# Nanobody substitutions against an XRE family regulator

The target, an XRE family transcriptional regulator from Rhodanobacteraceae, presents a chemically mixed site. Phenylalanine and proline rings lie among acidic and basic side chains on helices and loops, so a binder has to cover nonpolar surface while accommodating the polar groups beside it.

Target sequence: MKKPGRPPAPCDDEAARMQARATAALRESKLKKKALAEHIGRSPGAVGAALSAQPARNSDTLRDIFNYFFPPPEAVLTKHARDLALRAPETAVLLSAVFRDMADLLSGQEVLKPGTRGK

Starting nanobody (VHH): EVQLVESGGGLVQAGGSLRLSCAASGFTIIGAAAYWYRQAPGKEREWVAAIFYPGITNYADSVKGRFTISRDNSKNTVYLQMNSLKPEDTAVYYCNVFRNGYGGGASDYWGQGTQVTVSS

Folding the sequences together gives this model.
């Protein structure tokens, strides 16, 4: 009753590229696995398993490791905004008001424009 | 268009200094990792330096203490300051930037290289 499993594609896999890059970043940074685990709120065992899995899997732990070394740009901006709010709350309030005004201007332009989906 | 452009290479006497630049256009280096590699004629490409978003830097043993990787997000540029240059540092130097994309995609960008020649 065993059906043959579809063999995994031998082509490039996003999870495999992420795993290879995260493994290299850990080695090249010389950050200890335990310290990385503390930074991302995982156990050192979970970090080890995510980096050694064969085949590589796009797990939550692998994504957390990857995003620690290579955060998406919007996550970096969000972190800086949060840090600013803690250190200089008056400045953070001013900057958030500027962004709010810009968003209001954009939503006040035209609600349904052909050719600009979702804008 | 997406580009990485290296500059700052050239001919320098041993003991001298050079500063390489790697300017990105068409994408942001915010949150990215940046790397310098080098390749001498007839040799394998070797890693030289890395800088990661948290501010962590590391260097190959052969350049540690002499080379400094840095970046300026406002100029969208990565740098390699090379001091106390030796003839063994002669190579084509390549910039590599690895950026995580929104929604989990990732992009790996390479410059075309800049020649560094250190004469004795």

All structures and outcomes here are computed predictions, and none has been tested by experiment. Numbering is sequential along each chain and follows no antibody scheme. Every substitution is in the binder, and each design is compared with the parent sequence, the best one up to that point.

## N58D

Carrying N58D, the binder is predicted to interact with the target more weakly than the parent sequence does. In CDR2, Asn58 hydrogen-bonds to the backbone of target Glu28 and rests against Glu28 and Lys30. The variant cannot be placed reliably. Aspartate lacks the amide donor and brings negative charge near a glutamate, either of which could explain the loss.

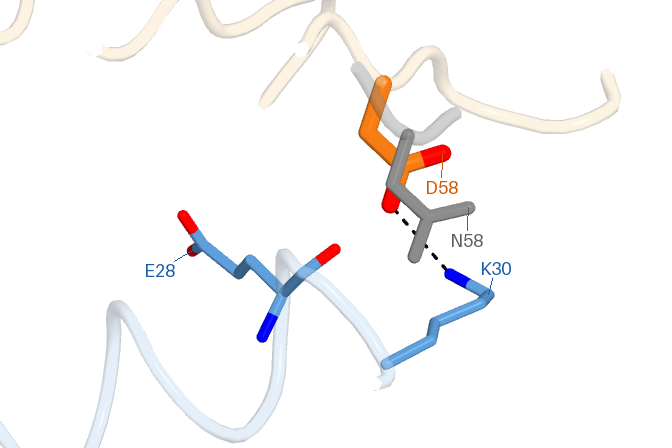
N58D beside target Glu28 and Lys30, with the old side chain in gray, the new one in orange and target residues in blue. Only one of the repeated predictions is pictured each time, with dashes for its possible hydrogen bonds; the text counts only contacts that most of the models share.

## Y35V + F52Y

The Y35V + F52Y mutant is expected to bind about as well as the parent sequence. Valine in CDR1 gives up the contact Tyr35 makes with target Arg21. In CDR2, Tyr52 keeps target Ala25, Glu28 and Phe70 and hydrogen-bonds to Glu28, but loses Ser29 and Phe69 as the binder shifts. Gains and losses may cancel, and the parent stays.

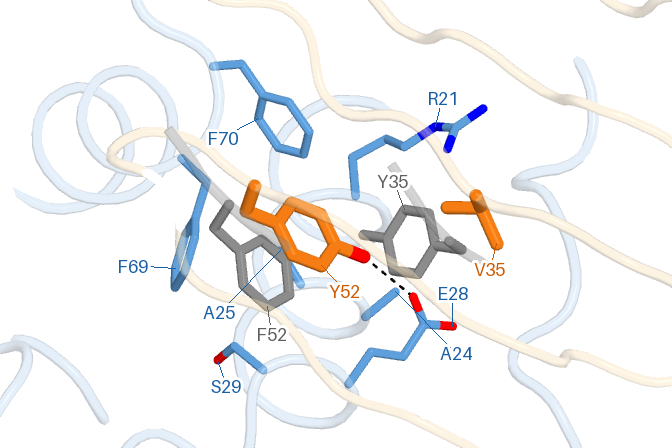
Y35V + F52Y with target Arg21, Ala25, Glu28, Ser29, Phe69 and Phe70.

## Y53F + I56D

Given Y53F + I56D, the model expects greatly diminished binding. In the parent's CDR2, Tyr53 lies against target Pro71 and Val76, and Ile56 against Ser29. The variant has no dependable binding arrangement. Replacing a hydrocarbon with a carboxylate is the harsher change, but its effect cannot be separated from removing the tyrosine hydroxyl.

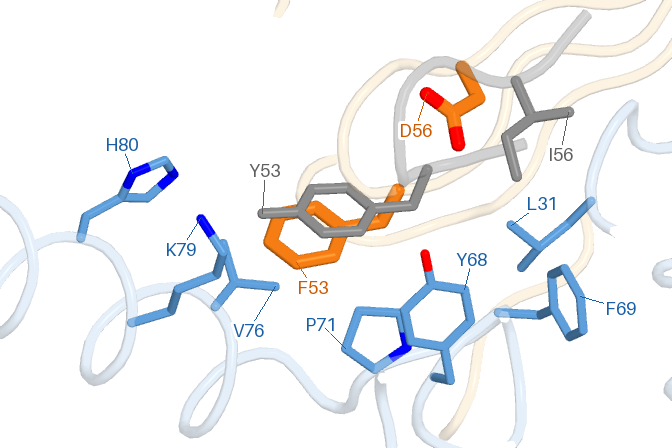
Y53F + I56D among target Leu31, Tyr68, Pro71, Val76 and His80.

## Y35Q

With Y35Q, the modelled interaction is weaker than that of the parent sequence. Glutamine replaces the ring that touches target Arg21, and the docking becomes uncertain. Valine also loses that contact and is tolerated alongside F52Y, so the contacts alone do not explain this result.

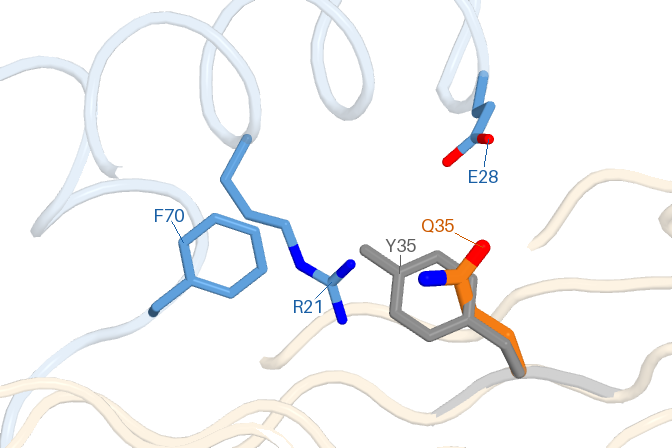
Y35Q laid onto the parent's pose, near target Arg21, Glu28 and Phe70.

## F98V + D108V

The F98V + D108V mutant is predicted to bind far less avidly than the parent sequence. In CDR3, Phe98 nestles against target Arg21, Phe66 and Phe70, while Asp108 forms a salt bridge with Arg21. The valines supply neither ring nor charge, and no convincing complex emerges. Both losses may contribute.

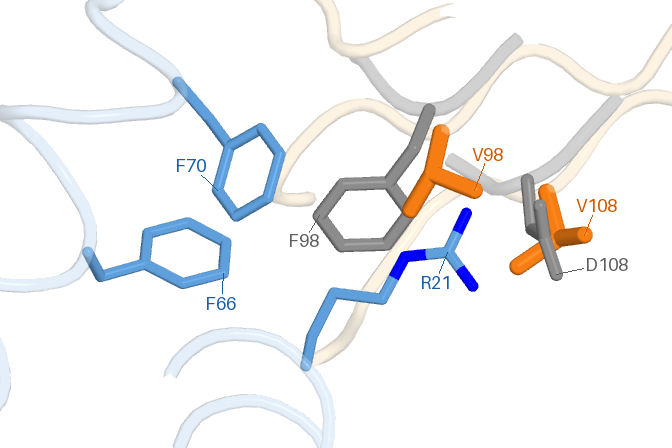
F98V + D108V laid onto the parent's pose, with target Arg21, Phe66 and Phe70.

## G104R

Given G104R, the model expects essentially unaltered binding. Gly104 in CDR3 only grazes target Glu14, and arginine finds no lasting partner. The position appears peripheral, and the substitution is not kept.

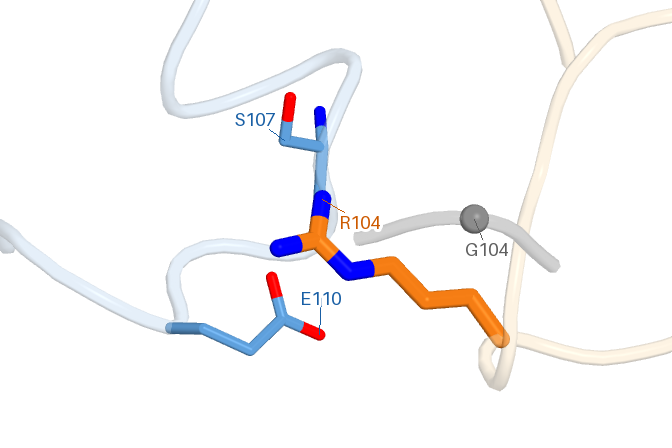
G104R with the old binder laid onto the new pose, showing target Ser107 and Glu110.

## F98Y + N100S

Carrying F98Y + N100S, the binder roughly matches the parent sequence in predicted affinity. Tyr98 preserves the ring contacts with target Arg21, Phe66 and Phe70. Ser100 keeps the hydrogen bond from Asn100 to the target's Phe70 backbone, but loses the one to Asn67 and the packing against Phe66, Phe70 and Pro72.

Target Arg21 trades its salt bridge with binder Asp108 for a hydrogen bond with binder Tyr35, and binder Ile30 leaves target Pro73. The retained ring and backbone bond may be what matters most here. The parent is unchanged.

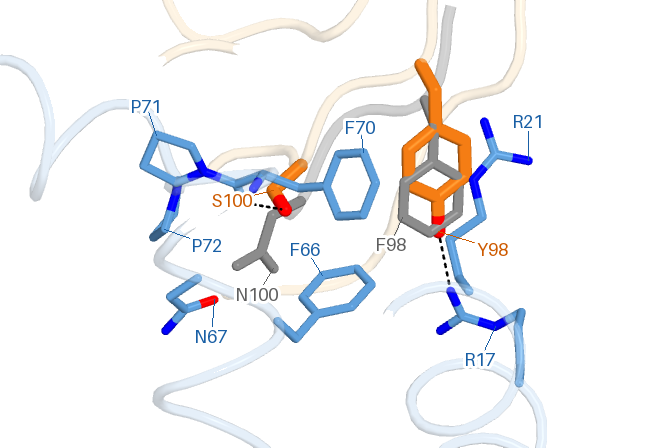
F98Y + N100S with target Arg21, Phe66, Asn67, Phe70 and Pro72.

## Y53D

The Y53D mutant is expected to bind less avidly than the parent sequence. Tyr53 covers target Pro71 and Val76, whereas the aspartate variant settles into no clear orientation. A short, charged side chain is probably a poor cover for this nonpolar patch.

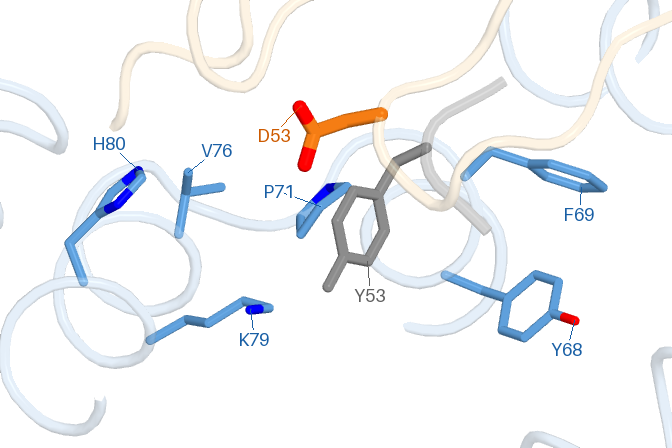
Y53D near target Pro71, Val76, Lys79 and His80.

## P54Q

Given P54Q, the model expects improved binding. Pro54 in CDR2 simply touches target Tyr68. Glutamine keeps that contact and adds a hydrogen bond to the Tyr68 backbone, which proline cannot donate.

The binder also shifts: its Tyr53 hydrogen-bonds to target His80 and its Tyr102 meets Pro73, while its Thr28 and Ile30 lose their contacts around Pro73 and Val76. The gain plausibly reflects both the new bond and the repositioning. This design becomes the parent sequence.

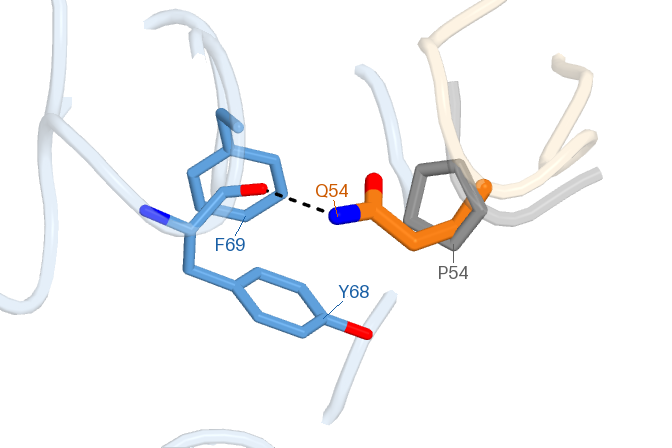
P54Q beside target Tyr68 and Phe69.

## F98L + D108Y

With F98L + D108Y, the predicted interaction is much weaker than that of the parent sequence. Binder Phe98's ring against target Arg21, Phe66 and Phe70 and Asp108's charge pairing with Arg21 are again removed together, and no reliable complex results. Larger replacements than valine evidently do not rescue the pair.

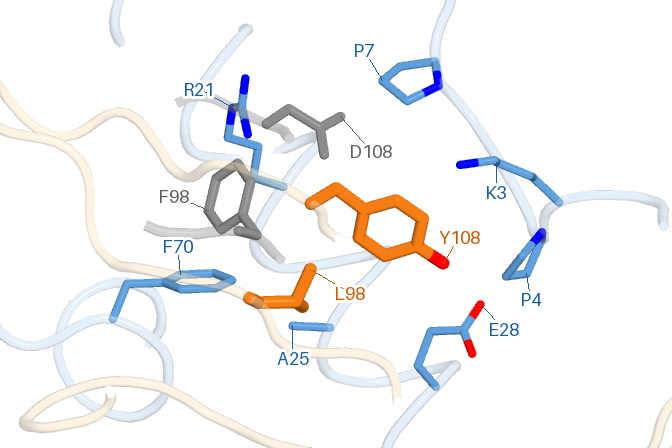
F98L + D108Y with target Arg21, Ala25, Glu28 and Phe70.

## Y102R

The Y102R mutant is predicted to bind much as the parent sequence does. In CDR3, Tyr102 leans on target Pro73, while arginine only brushes Glu74. The opposite charges form no salt bridge, and tyrosine stays.

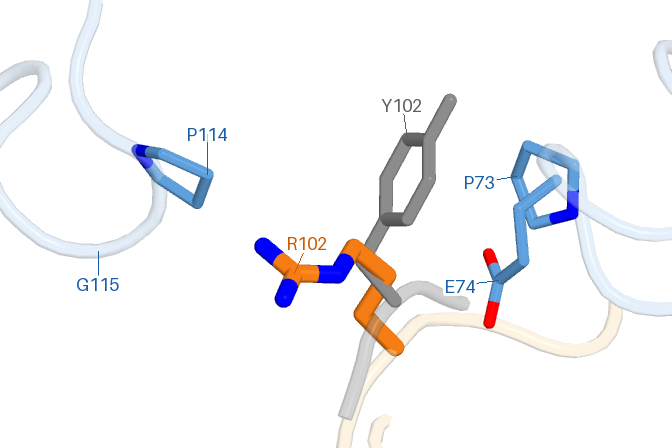
Y102R near target Pro73 and Glu74.

## Y35L + Y53I

Given Y35L + Y53I, the model expects sharply diminished binding. Binder position 35 makes only marginal contact before and after. Ile53 still reaches target Pro71 and Val76, but loses the tyrosine's contact with Lys79 and its hydrogen bond to His80, and the binder moves. Lost reach at position 53 is a likely cause, although Y35L may contribute.

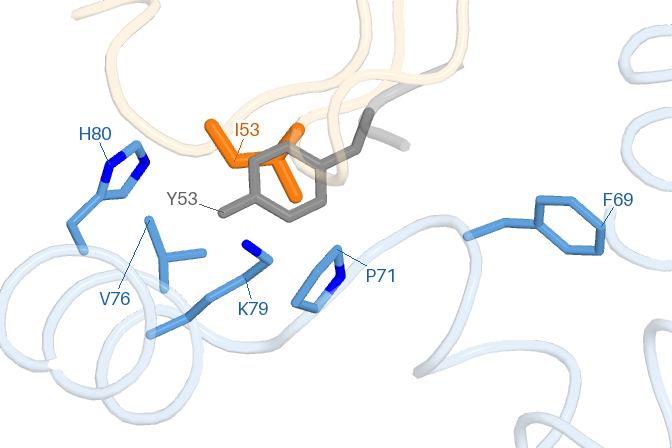
Y53I with target Pro71, Val76, Lys79 and His80.

## I56Y + G101E

Carrying I56Y + G101E, the binder forms a stronger predicted interaction than the parent sequence. Tyr56 keeps the isoleucine's contacts with target Ser29 and Leu31 and extends to Tyr68, adding packing and a hydrogen bond. In CDR3, Glu101 skims target Pro72 and Pro73, little more than glycine does. The contacts point to Tyr56, though neither substitution is tested alone. Both enter the parent sequence.

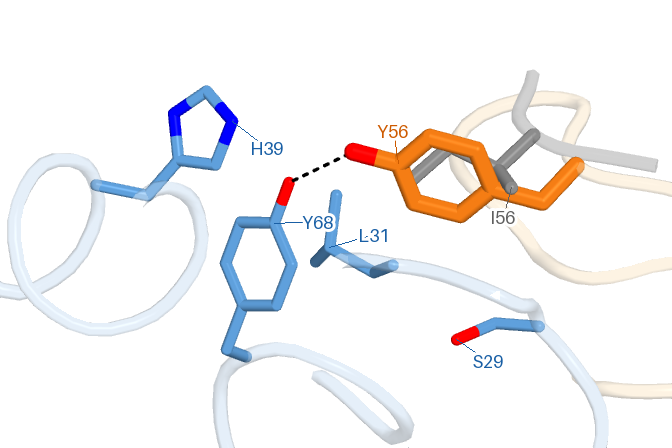
I56Y among target Ser29, Leu31, His39 and Tyr68.

## N58Y + N100D

The N58Y + N100D mutant is expected to bind far less avidly than the parent sequence. Binder Asn58 hydrogen-bonds to the target's Glu28 backbone, and Asn100 to Asn67 and the Phe70 backbone. With both amides gone, the binder's placement is unresolved. Aspartate cannot donate to a carbonyl and tyrosine may be too bulky, but the blame cannot be apportioned.

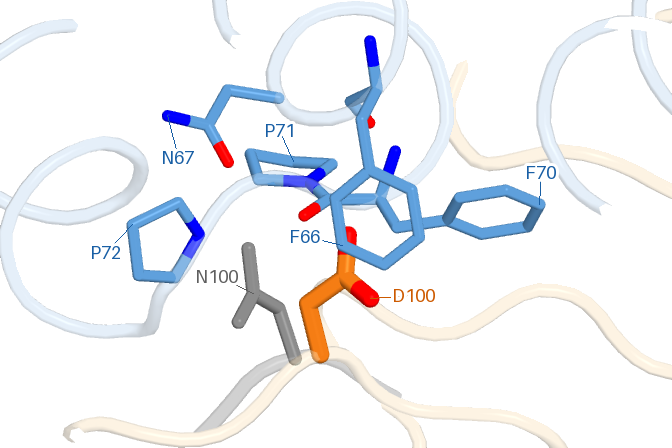
N100D laid onto the parent's pose, with target Phe66, Asn67, Phe70 and Pro72.

## F52M

Given F52M, the model expects diminished binding. Binder Phe52 spans target Ala25, Glu28, Ser29, Phe69 and Phe70, of which methionine retains only Ala25. Together with the tolerated tyrosine, this suggests that a broad ring fills the space better than a flexible chain.

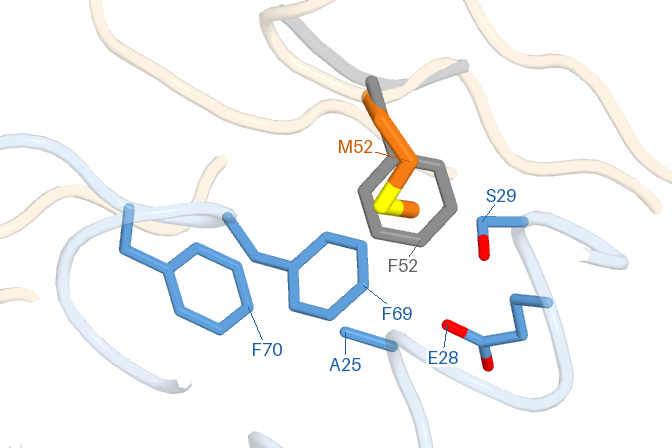
F52M with target Ala25, Glu28, Ser29, Phe69 and Phe70.

## N100W

With N100W, the modelled interaction is far weaker than that of the parent sequence. Tryptophan contacts target Phe66 and Pro72 but forfeits the hydrogen bonds to Asn67 and the Phe70 backbone. The binder shifts, its Tyr102 leaving target Pro73 and its Ile30 regaining Val76. Rigid bulk apparently cannot replace a well-placed donor.

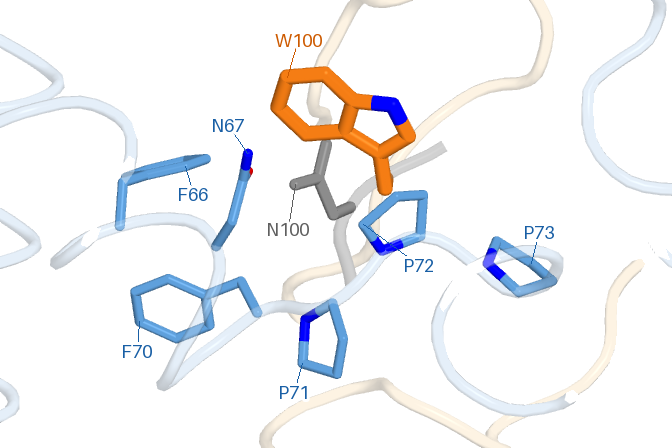
N100W among target Phe66, Asn67, Phe70, Pro72 and Pro73.

## N100R + Y102W

The N100R + Y102W mutant is predicted to bind more avidly than the parent sequence. Arg100 keeps the hydrogen bonds to target Asn67 and the Phe70 backbone, and extends the packing from Phe70 and Pro72 to Phe66 and Pro71. Trp102 holds target Pro73 and Glu74 and reaches Leu77.

Elsewhere, framework Trp47 meets target Glu28, while binder Asn58 gains Ser29 and moves its hydrogen bond to the target's Arg27 backbone. Both substitutions add contact, so either may drive the improvement, and both are kept.

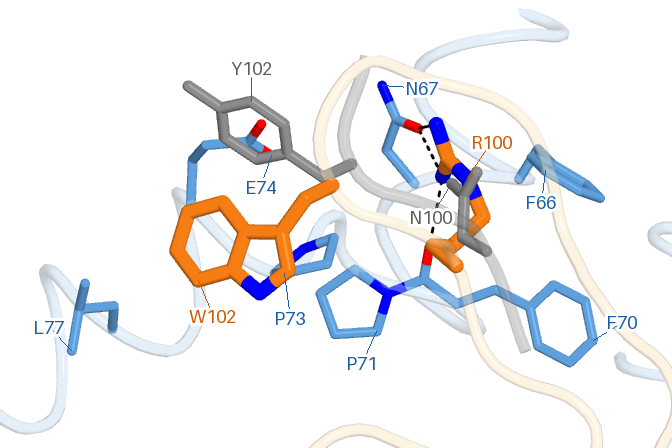
N100R + Y102W with target Phe66, Asn67, Phe70, Pro71, Pro73, Glu74 and Leu77.

## The resulting sequence

The best design overall carries P54Q + I56Y + N100R + G101E + Y102W. It has a confidently modelled interface and is predicted to bind far better than the starting nanobody.

Final sequence: EVQLVESGGGLVQAGGSLRLSCAASGFTIIGAAAYWYRQAPGKEREWVAAIFYQGYTNYADSVKGRFTISRDNSKNTVYLQMNSLKPEDTAVYYCNVFRREWGGGASDYWGQGTQVTVSS

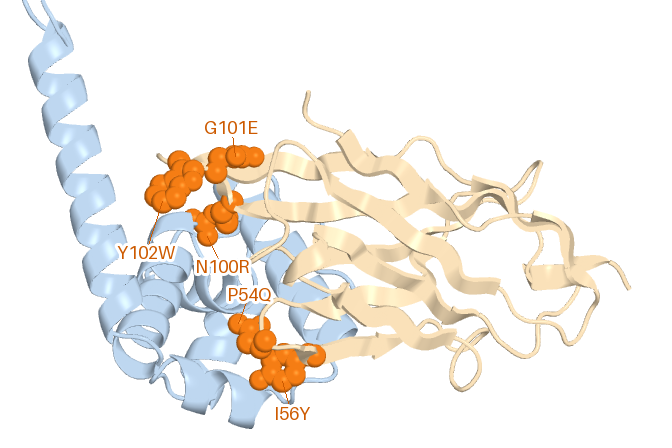
The final complex, with the target in pale blue, the binder in pale orange and the changed side chains as orange spheres.

## What this target wants

The predictions favor aromatic rings at binder positions 52 and 98, both against target Phe70, and a tyrosine at 53 that covers target Pro71 and Val76 while reaching His80. Binder Asp108 pairs with target Arg21, though one design loses that bridge without a net penalty.

They also favor hydrogen-bond donors that reach the target's backbone: binder Gln54 to Tyr68, Asn58 to the Arg27–Glu28 stretch, and position 100 to Phe70. The best design uses arginine at 100, which combines bonding with packing. It extends the interface with Tyr56, which bonds to target His39 and Tyr68, and with Trp102, which reaches Leu77, although each arrives with a second substitution.

The predictions disfavor aspartate at binder positions 53 and 58, glutamine at 35, methionine at 52 and tryptophan at 100. Designs with aspartate at 56 or 100, or an aliphatic residue at 53 or 98, also fare badly, always alongside another change. Arginine at 102 or 104 brings no predicted gain.